# Swap by swap: a minibinder for a Hungatella HPr domain-containing protein

The target is an HPr domain-containing protein from Hungatella.

Target sequence: MKRVKVGFWGIDSILEFVKITGSSRHKMELVCGSTVVDAKSLLSVLSVKAAQAVELVIHEESCDRLLERLDPYIEHGSLLDRAHHLSA

Starting binder: NISKEEKIRLINKFKGQGPLSEEIRFLLEFREFLGPEMVKTQIKLVKKRNKEYKEFEKNLTKEEIKELKKNGKEFEKEIFKVLRELKKWKNQ

Backbone model:
Amino acid sequence: MKRVKVGFWGIDSILEFVKITGSSRHKMELVCGSTVVDAKSLLSVLSVKAAQAVELVIHEESCDRLLERLDPYIEHGSLLDRAHHLSA
Amino acid sequence: NISKEEKIRLINKFKGQGPLSEEIRFLLEFREFLGPEMVKTQIKLVKKRNKEYKEFEKNLTKEEIKELKKNGKEFEKEIFKVLRELKKWKNQ
Repeated sequence: MKRVKVGFWGIDSILEFVKITGSSRHKMELVCGSTVVDAKSLLSVLSVKAAQAVELVIHEESCDRLLERLDPYIEHGSLLDRAHHLSA
Repeated sequence: NISKEEKIRLINKFKGQGPLSEEIRFLLEFREFLGPEMVKTQIKLVKKRNKEYKEFEKNLTKEEIKELKKNGKEFEKEIFKVLRELKKWKNQ
């Protein structure tokens, strides 16, 4: 089981994300607090886009190719990356 | 029979999902924008989710079912907000 933080920057990024997850055979969920949604469901992913702390849970350890395709949406951020987002 | 942990996980999973009819209507309304592959995949997933929910519902108390339906209506409100945003985005 693999857990990665993910982020989106509008509807276009979510549509591309769901194209990747929807074409995959992996069982995947987005977790936001106590809320769990199917990461392949377009409307479910759209409904959580406002949440600040969203994790993608992939129910398989061997998913390196999938993670490469999802890399644009994976938050690799440090505290410094978050400071960038706080600048006005 | 399902474990207590699995029951809690499934309850949380179904809290984050909308009504079947509203999801299908959305997919059909936006089908030209979404494309045939996306629409086909999403309809299949929504139908599978509904079948899983009905099987899971058999393991719930009346109070748990009432709570899930309440959360489903709250999710419906969020879906209408999303649909308004998509309509604005489409008109750009």

Every structure and effect on binding here is a computed prediction, presumably a reasonable guess, and none is measured.

## Leucine 34 to phenylalanine, isoleucine 79 to tyrosine

Q: The binder's Leu34 (helix 2) rests on target Leu42, and its Ile79 (helix 4) on target Leu43. What consequence do these swaps have for binding?

A: Essentially none is predicted, so the parent sequence, the best so far, stays. Both new rings keep the old contacts, and Phe34 also reaches target Leu15.

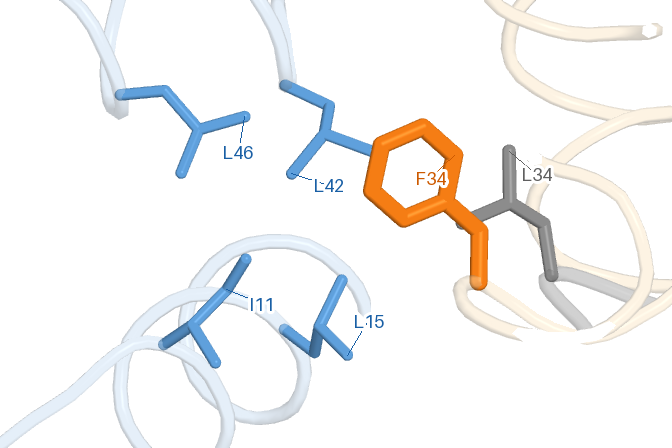
Leucine 34 to phenylalanine, with the old side chain gray, the new one orange, and target Ile11, Leu15, Leu42 and Leu46 blue. The close-ups each come from a single predicted structure, whose polar contacts are dashed; the text goes by what most predictions agree on, which may be fewer bonds.

## Leucine 45 to lysine, isoleucine 79 to tyrosine

Q: Binder Leu45 (helix 3) lies against target Lys40 and Ser41, and Ile79 against target Leu43. What's this pair likely to do to binding?

A: Likely diminish it greatly, with no reliable bound structure. Tyr79 is tolerated in the previous design, so suspicion falls on Lys45, whose positive charge may repel target Lys40.

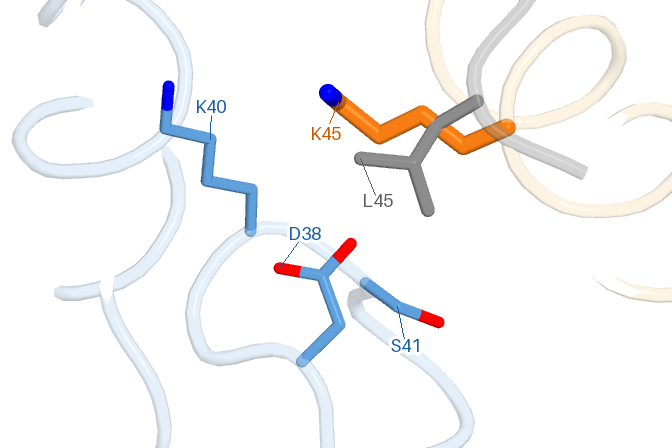
Leucine 45 to lysine, beside target Asp38, Lys40 and Ser41.

## Threonine 41 to arginine, tryptophan 89 to tyrosine

Q: Binder Thr41 (helix 3) grazes target Gly22, while Trp89 (helix 4) covers target Ile11 and Asp12. Gain, loss or no change?

A: A predicted gain, and both swaps enter the parent sequence. The binder shifts, Arg41 hydrogen-bonds to the backbone of target Gly22, and Tyr89 has no lasting contact. Arginine's reach may help, though neither swap is tested alone.

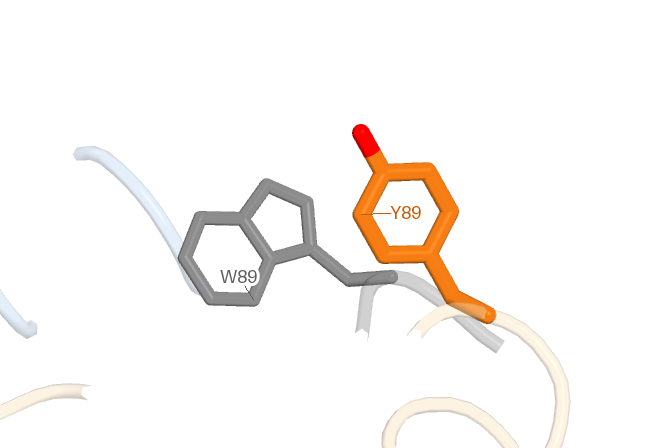
Tryptophan 89 to tyrosine, with the old binder overlaid on the new pose and no target residue near enough to draw.

## Glutamate 76 to methionine

Q: Binder Glu76 (helix 4) makes no consistent target contact. Is this swap likely to make the binder stickier?

A: Yes, it is predicted to be stickier, and Met76 joins the parent sequence. It has no consistent partner either, so contacts don't explain the gain.

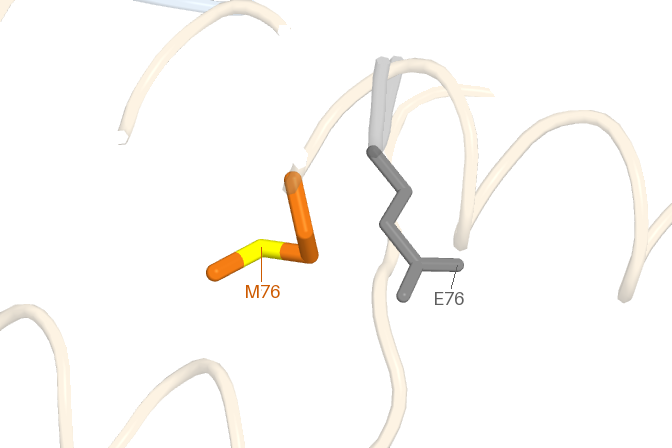
Glutamate 76 to methionine, with no target residue near enough to draw.

## Arginine 49 to leucine

Q: Binder Arg49 (helix 3) hydrogen-bonds to target Ser44. What consequence does this swap have?

A: Predicted binding is about unchanged, and Arg49 stays. Leucine only brushes target Ser44, suggesting that the hydrogen bond contributes little.

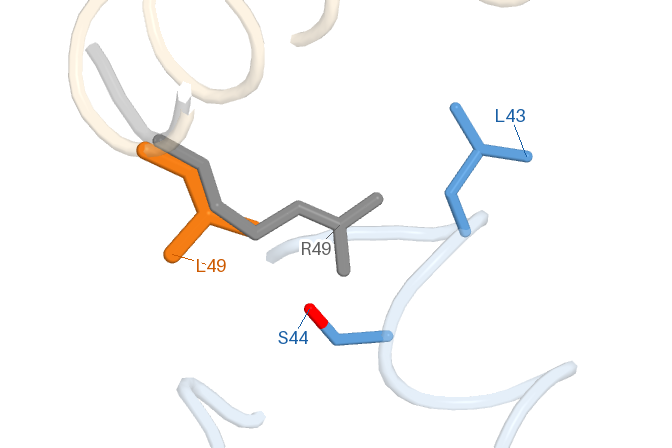
Arginine 49 to leucine, beside target Leu43 and Ser44.

## Glutamine 42 to phenylalanine, leucine 86 to arginine

Q: Binder Gln42 (helix 3) sits against target Ser41 and Leu42 and hydrogen-bonds to the target backbone at Lys40 and Leu42. Binder Leu86 (helix 4) meets target Ile11. What are these swaps likely to do?

A: Likely weaken binding sharply; no convincing complex emerges. Phenylalanine cannot make those hydrogen bonds, and arginine brings charge to a greasy contact. Either could be responsible.

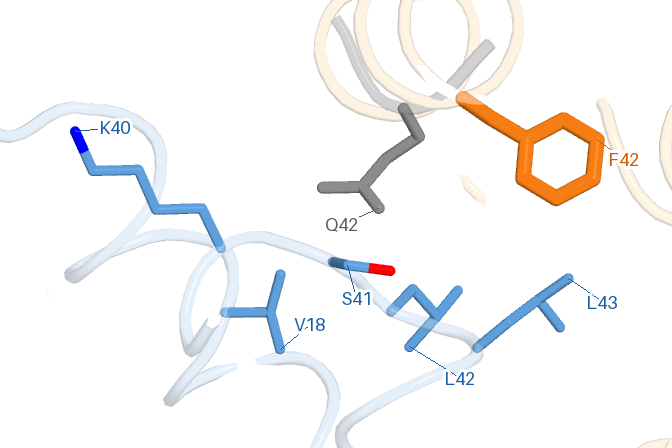
Glutamine 42 to phenylalanine, beside target Val18 and Lys40 through Leu43.

## Glycine 16 to leucine, methionine 38 to leucine

Q: Gly16, in a binder loop, skims target Ser47, and Met38 (helix 3) leans on target Lys19 and Gly22. Gain, loss or no change?

A: A predicted loss. Both leucines make only glancing contacts, and binder Phe30 leaves target Ile11, Leu15 and Leu42. Branched leucine may fit less well than flexible methionine, though the loop swap could also matter.

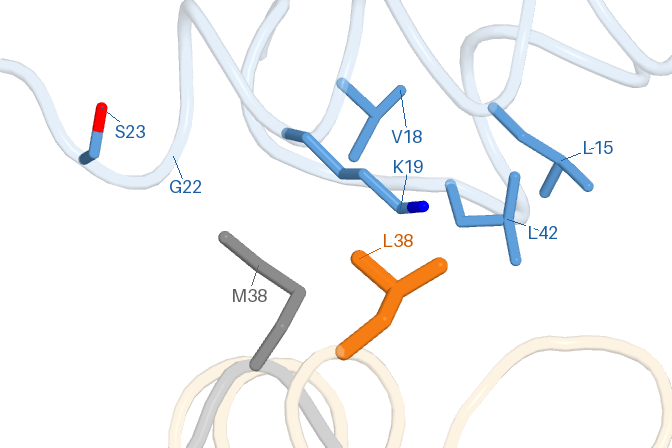
Methionine 38 to leucine, near target Leu15, Val18, Lys19 and Gly22.

## Phenylalanine 26 to proline, leucine 27 to arginine, phenylalanine 75 to aspartate, valine 82 to alanine

Q: Binder Phe26 and Leu27 (helix 2) and Phe75 (helix 4) surround target Leu43, with both rings also on target Leu46. Binder Val82 (helix 4) touches target Ile11. Is this design likely to be stickier?

A: No, likely far less sticky, with no dependable docked position. Proline may disrupt the helix, two charges suit a leucine patch poorly, and alanine offers less surface, but their effects cannot be separated.

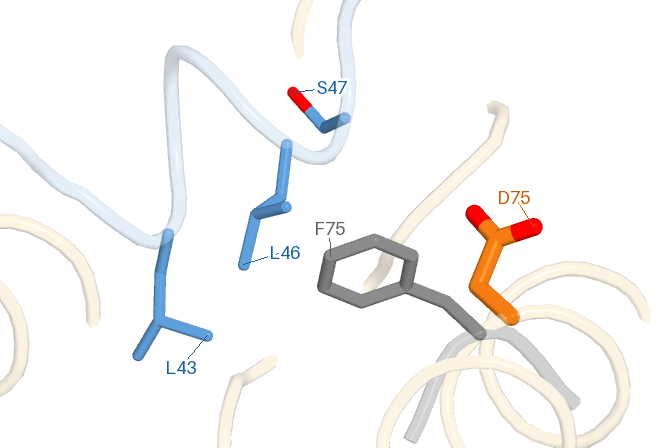
Phenylalanine 75 to aspartate, overlaid on the earlier pose beside target Leu43, Leu46 and Ser47.

## Glutamine 42 to histidine, phenylalanine 75 to methionine

Q: Binder Gln42 bonds to the target backbone, and Phe75 covers target Leu43, Leu46 and Ser47. What follows for binding from replacing both?

A: Predicted binding becomes much weaker, and the binder cannot be placed reliably. Histidine may miss glutamine's hydrogen-bond geometry, while methionine lacks the ring's broad face.

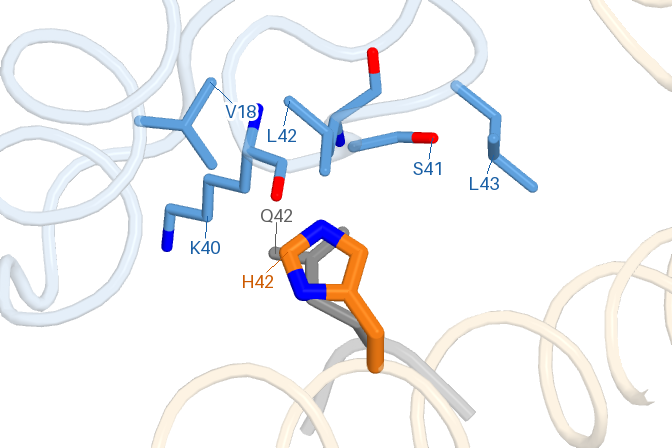
Glutamine 42 to histidine, beside target Val18 and Lys40 through Leu43.

## Phenylalanine 33 to glycine, arginine 41 to serine

Q: Binder Phe33 (helix 2) touches target Leu15 and has a backbone hydrogen bond with target Lys19. Binder Arg41 bonds to target Gly22. What's shrinking both likely to do?

A: Likely diminish binding. Neither replacement stays in touch with the target, presumably because both are too short.

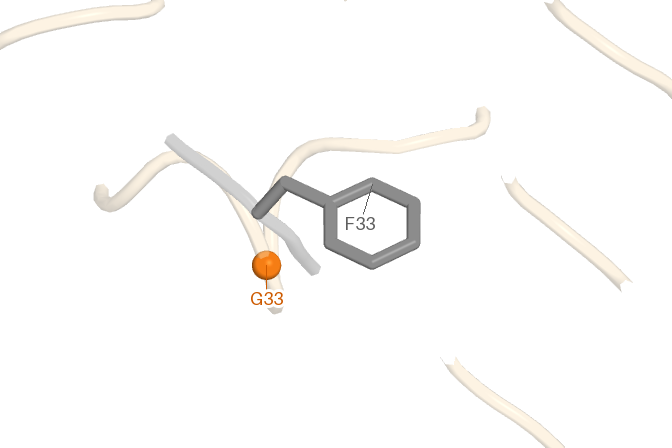
Phenylalanine 33 to glycine, with the old binder overlaid on the new pose and no target residue near enough to draw.

## Phenylalanine 26 to tryptophan, leucine 45 to phenylalanine

Q: Binder Phe26 rests on target Leu43 and Leu46, and Leu45 on target Lys40 and Ser41. Gain, loss or no change?

A: A predicted loss. Phe45 adds target Asp38, but the binder moves, Trp26 finds no stable contact, and Phe30 loses its hydrophobic partners. The extra bulk may unseat helix 2.

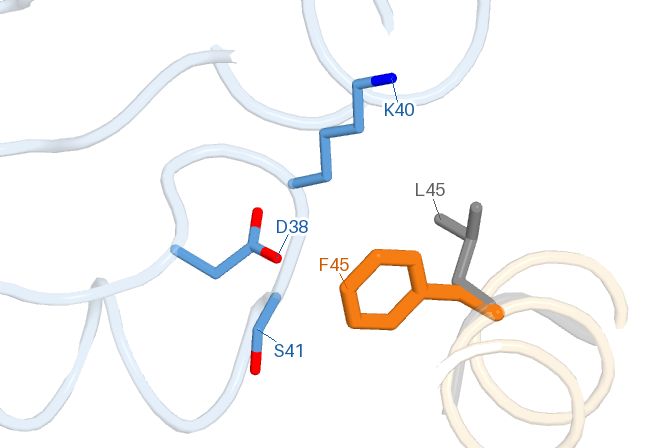
Leucine 45 to phenylalanine, with the old binder overlaid on the new pose beside target Asp38, Lys40 and Ser41.

## Glutamate 23 to tryptophan, leucine 86 to lysine

Q: Binder Glu23 (helix 2) lies against target Leu43, and Leu86 against target Ile11. Are these swaps likely to make the binder stickier?

A: No, likely less sticky. Trp23 covers target Leu43 and Leu46, while Lys86 trades target Ile11 for Asp12. Binder Phe26 and Leu27 both lose target Leu43, so tryptophan may be displacing useful neighbors.

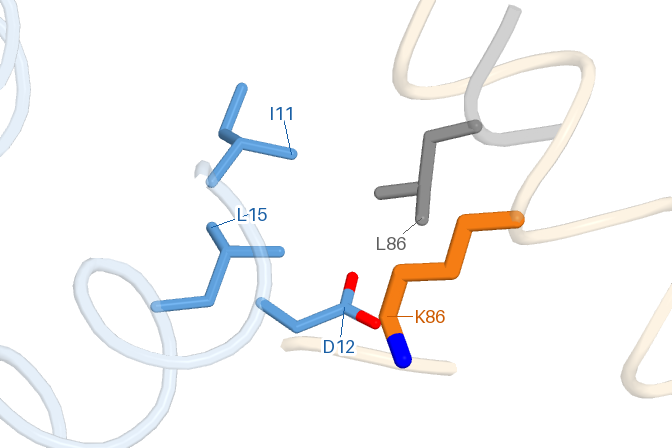
Leucine 86 to lysine, beside target Ile11, Asp12 and Leu15.

## Glutamine 42 to glutamate, lysine 90 to isoleucine

Q: Binder Gln42 bonds to the target backbone at Lys40 and Leu42, and Lys90 (helix 4) forms a salt bridge with target Asp12. What consequence do these swaps have?

A: Predicted binding becomes weaker. Glu42 hydrogen-bonds to target Ser41 and the backbone of Leu42 and Leu43, but no longer to Lys40, and Ile90 loses the salt bridge. Either that missing bridge or glutamate's lack of a hydrogen-bond donor could explain it.

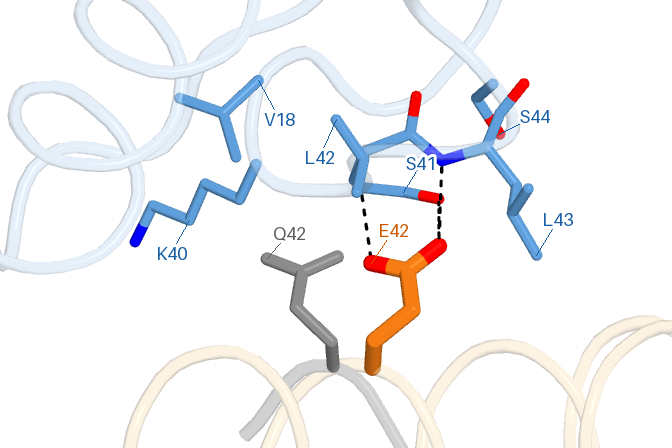
Glutamine 42 to glutamate, beside target Val18 and Lys40 through Ser44.

## Glutamate 23 to phenylalanine, phenylalanine 26 to leucine

Q: Binder Glu23 and Phe26 share target Leu43, and Phe26 also meets target Leu46. What's moving the ring likely to do?

A: Likely diminish binding severely. Phe23 contacts target Leu42 and Leu43, but Leu26 hardly reaches target Leu46. A ring at 23 apparently cannot stand in for one at 26.

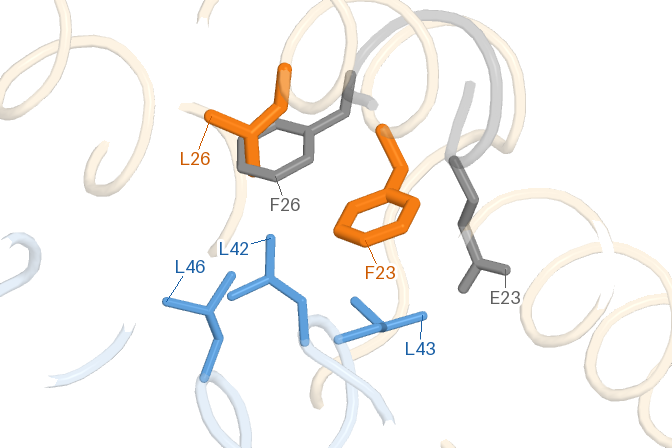
Glutamate 23 to phenylalanine and phenylalanine 26 to leucine, beside target Leu42, Leu43 and Leu46.

## Phenylalanine 26 to tryptophan

Q: Binder Phe26, on target Leu43 and Leu46, now changes alone. Gain, loss or no change?

A: A large predicted loss. Trp26 touches target Leu42, Leu43 and Leu46, yet the binder shifts and its Leu27 and Phe30 shed contacts. The bigger ring probably spoils its neighbors' fit.

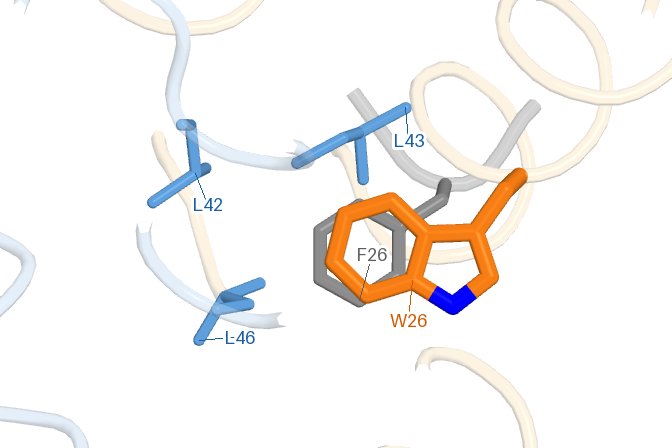
Phenylalanine 26 to tryptophan, beside target Leu42, Leu43 and Leu46.

## Glutamate 23 to isoleucine, methionine 38 to leucine, valine 46 to methionine, lysine 90 to histidine

Q: Binder Glu23 touches target Leu43, which Val46 (helix 3) grazes. Met38 meets target Lys19 and Gly22, and Lys90 pairs with target Asp12. Is this design likely to be stickier?

A: No, likely less sticky. In a shifted pose, Ile23 keeps target Leu43 and Met46 finds target Ser41, but Leu38 and His90 make only faint contact. Earlier losses also involve positions 38 and 90, which is suggestive but isolates neither.

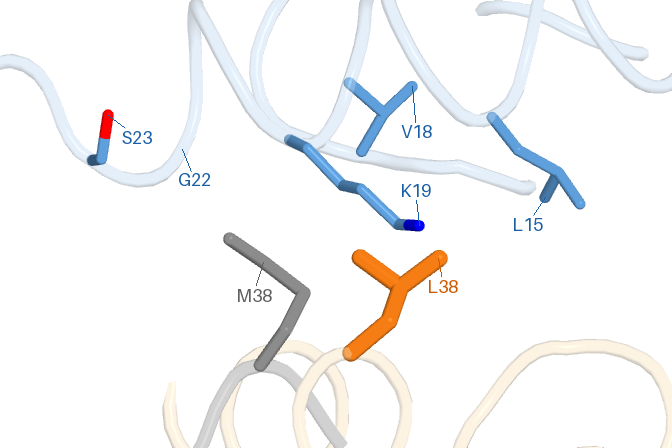
Methionine 38 to leucine, near target Leu15, Val18, Lys19, Gly22 and Ser23.

## Arginine 41 to phenylalanine, phenylalanine 75 to tryptophan

Q: Binder Arg41 bonds to target Gly22, and Phe75 spans target Leu43, Leu46 and Ser47. What consequence does this pair have?

A: Predicted binding hardly changes, so the parent sequence stands. Phe41 lies on target Gly22 and Lys40, and Trp75 on target Leu46 and Ser47. New packing may offset the lost hydrogen bond.

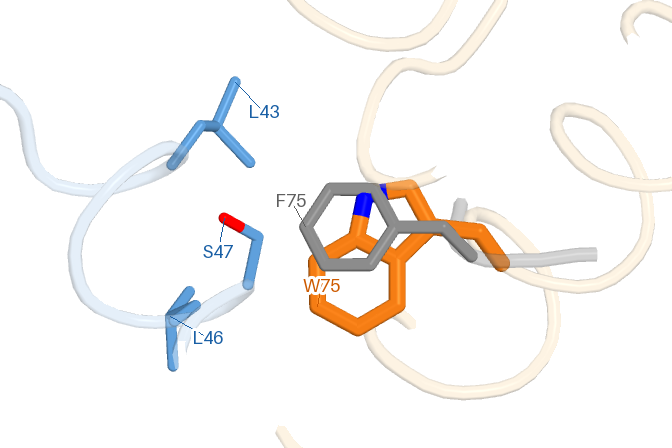
Phenylalanine 75 to tryptophan, beside target Leu43, Leu46 and Ser47.

## Glycine 16 to lysine, tyrosine 89 to arginine

Q: Binder Gly16 skims target Ser47, and Tyr89 has no regular partner. What are these swaps likely to do to binding?

A: Likely enhance it, and both join the parent sequence. Lys16 settles against target Ser47, and Arg89 forms a salt bridge with target Asp12. Either contact could supply the gain.

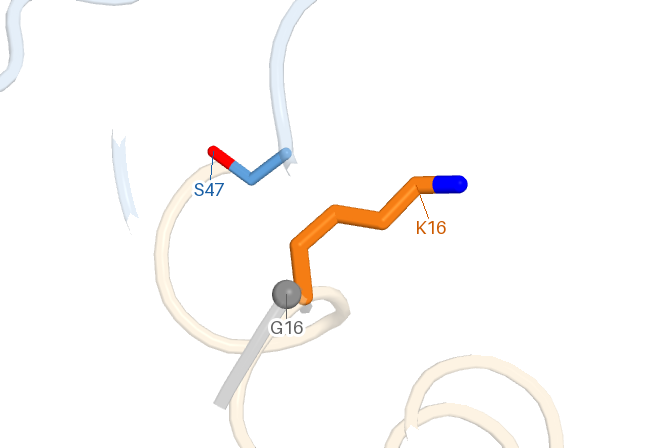
Glycine 16 to lysine, beside target Ser47.

## Leucine 34 to phenylalanine, leucine 45 to methionine, phenylalanine 75 to tyrosine, valine 82 to glutamate

Q: Binder Leu34 touches target Leu15 and Lys19, and Leu45 target Lys40 and Ser41. Binder Phe75 meets target Leu46 and Ser47, and Val82 target Ile11. Gain, loss or no change?

A: A predicted gain, and all four are kept. Phe34 adds target Val18 and Leu42, while Met45 retains leucine's partners. Tyr75 hydrogen-bonds to the target backbone at Leu46 and Ser47, and Glu82 forms a salt bridge with target Lys49. Fuller packing and new polar bonds plausibly help, but no swap can claim the credit alone.

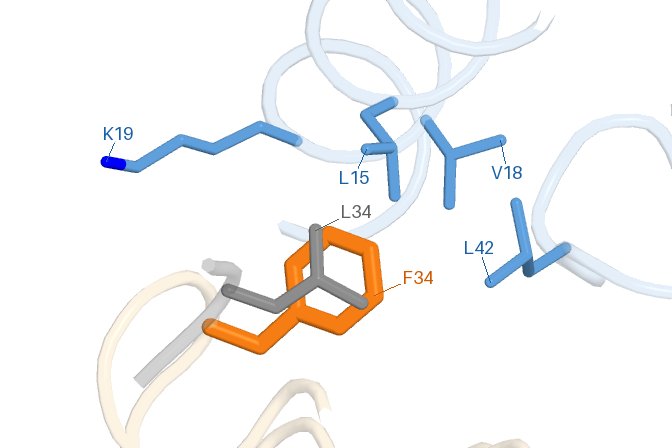
Leucine 34 to phenylalanine, beside target Leu15, Val18, Lys19 and Leu42.

## What this target wants

That last design is the best overall, predicted to bind far better than the start.

Final binder: NISKEEKIRLINKFKKQGPLSEEIRFLLEFREFFGPEMVKRQIKMVKKRNKEYKEFEKNLTKEEIKELKKNGKEYMKEIFKELRELKKRKNQ

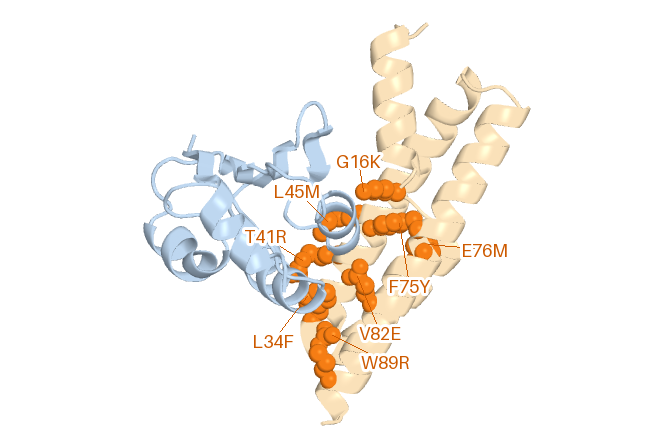
The final complex, with the target pale blue, the binder pale orange, and side chains that differ from the start as orange spheres.

The predictions favor a closely fitted hydrophobic center. Binder Phe26, Leu27, Phe30, Phe33 and Phe34 together cover target Leu15, Val18, Leu42, Leu43 and Leu46. Nearby, leucine or methionine suits binder position 45, and Leu86 covers target Ile11.

Around that center, they favor polar side chains with matching partners. Binder Gln42, Arg41 and Tyr75 bond to the target backbone, while Glu82 and Arg89 pair with target Lys49 and Asp12. Binder positions 41 and 49 seem forgiving, and 75 accepts several aromatic rings.

The clearest thing to avoid is tryptophan at binder position 26, and every design that gives up phenylalanine there is predicted to fare worse. On the less direct evidence of combined swaps, the predictions also discourage replacing Gln42, Met38 or Lys90, putting hydrophobic residues at 23, removing the rings at 33 or 75, and adding positive charge at 27, 45 or 86.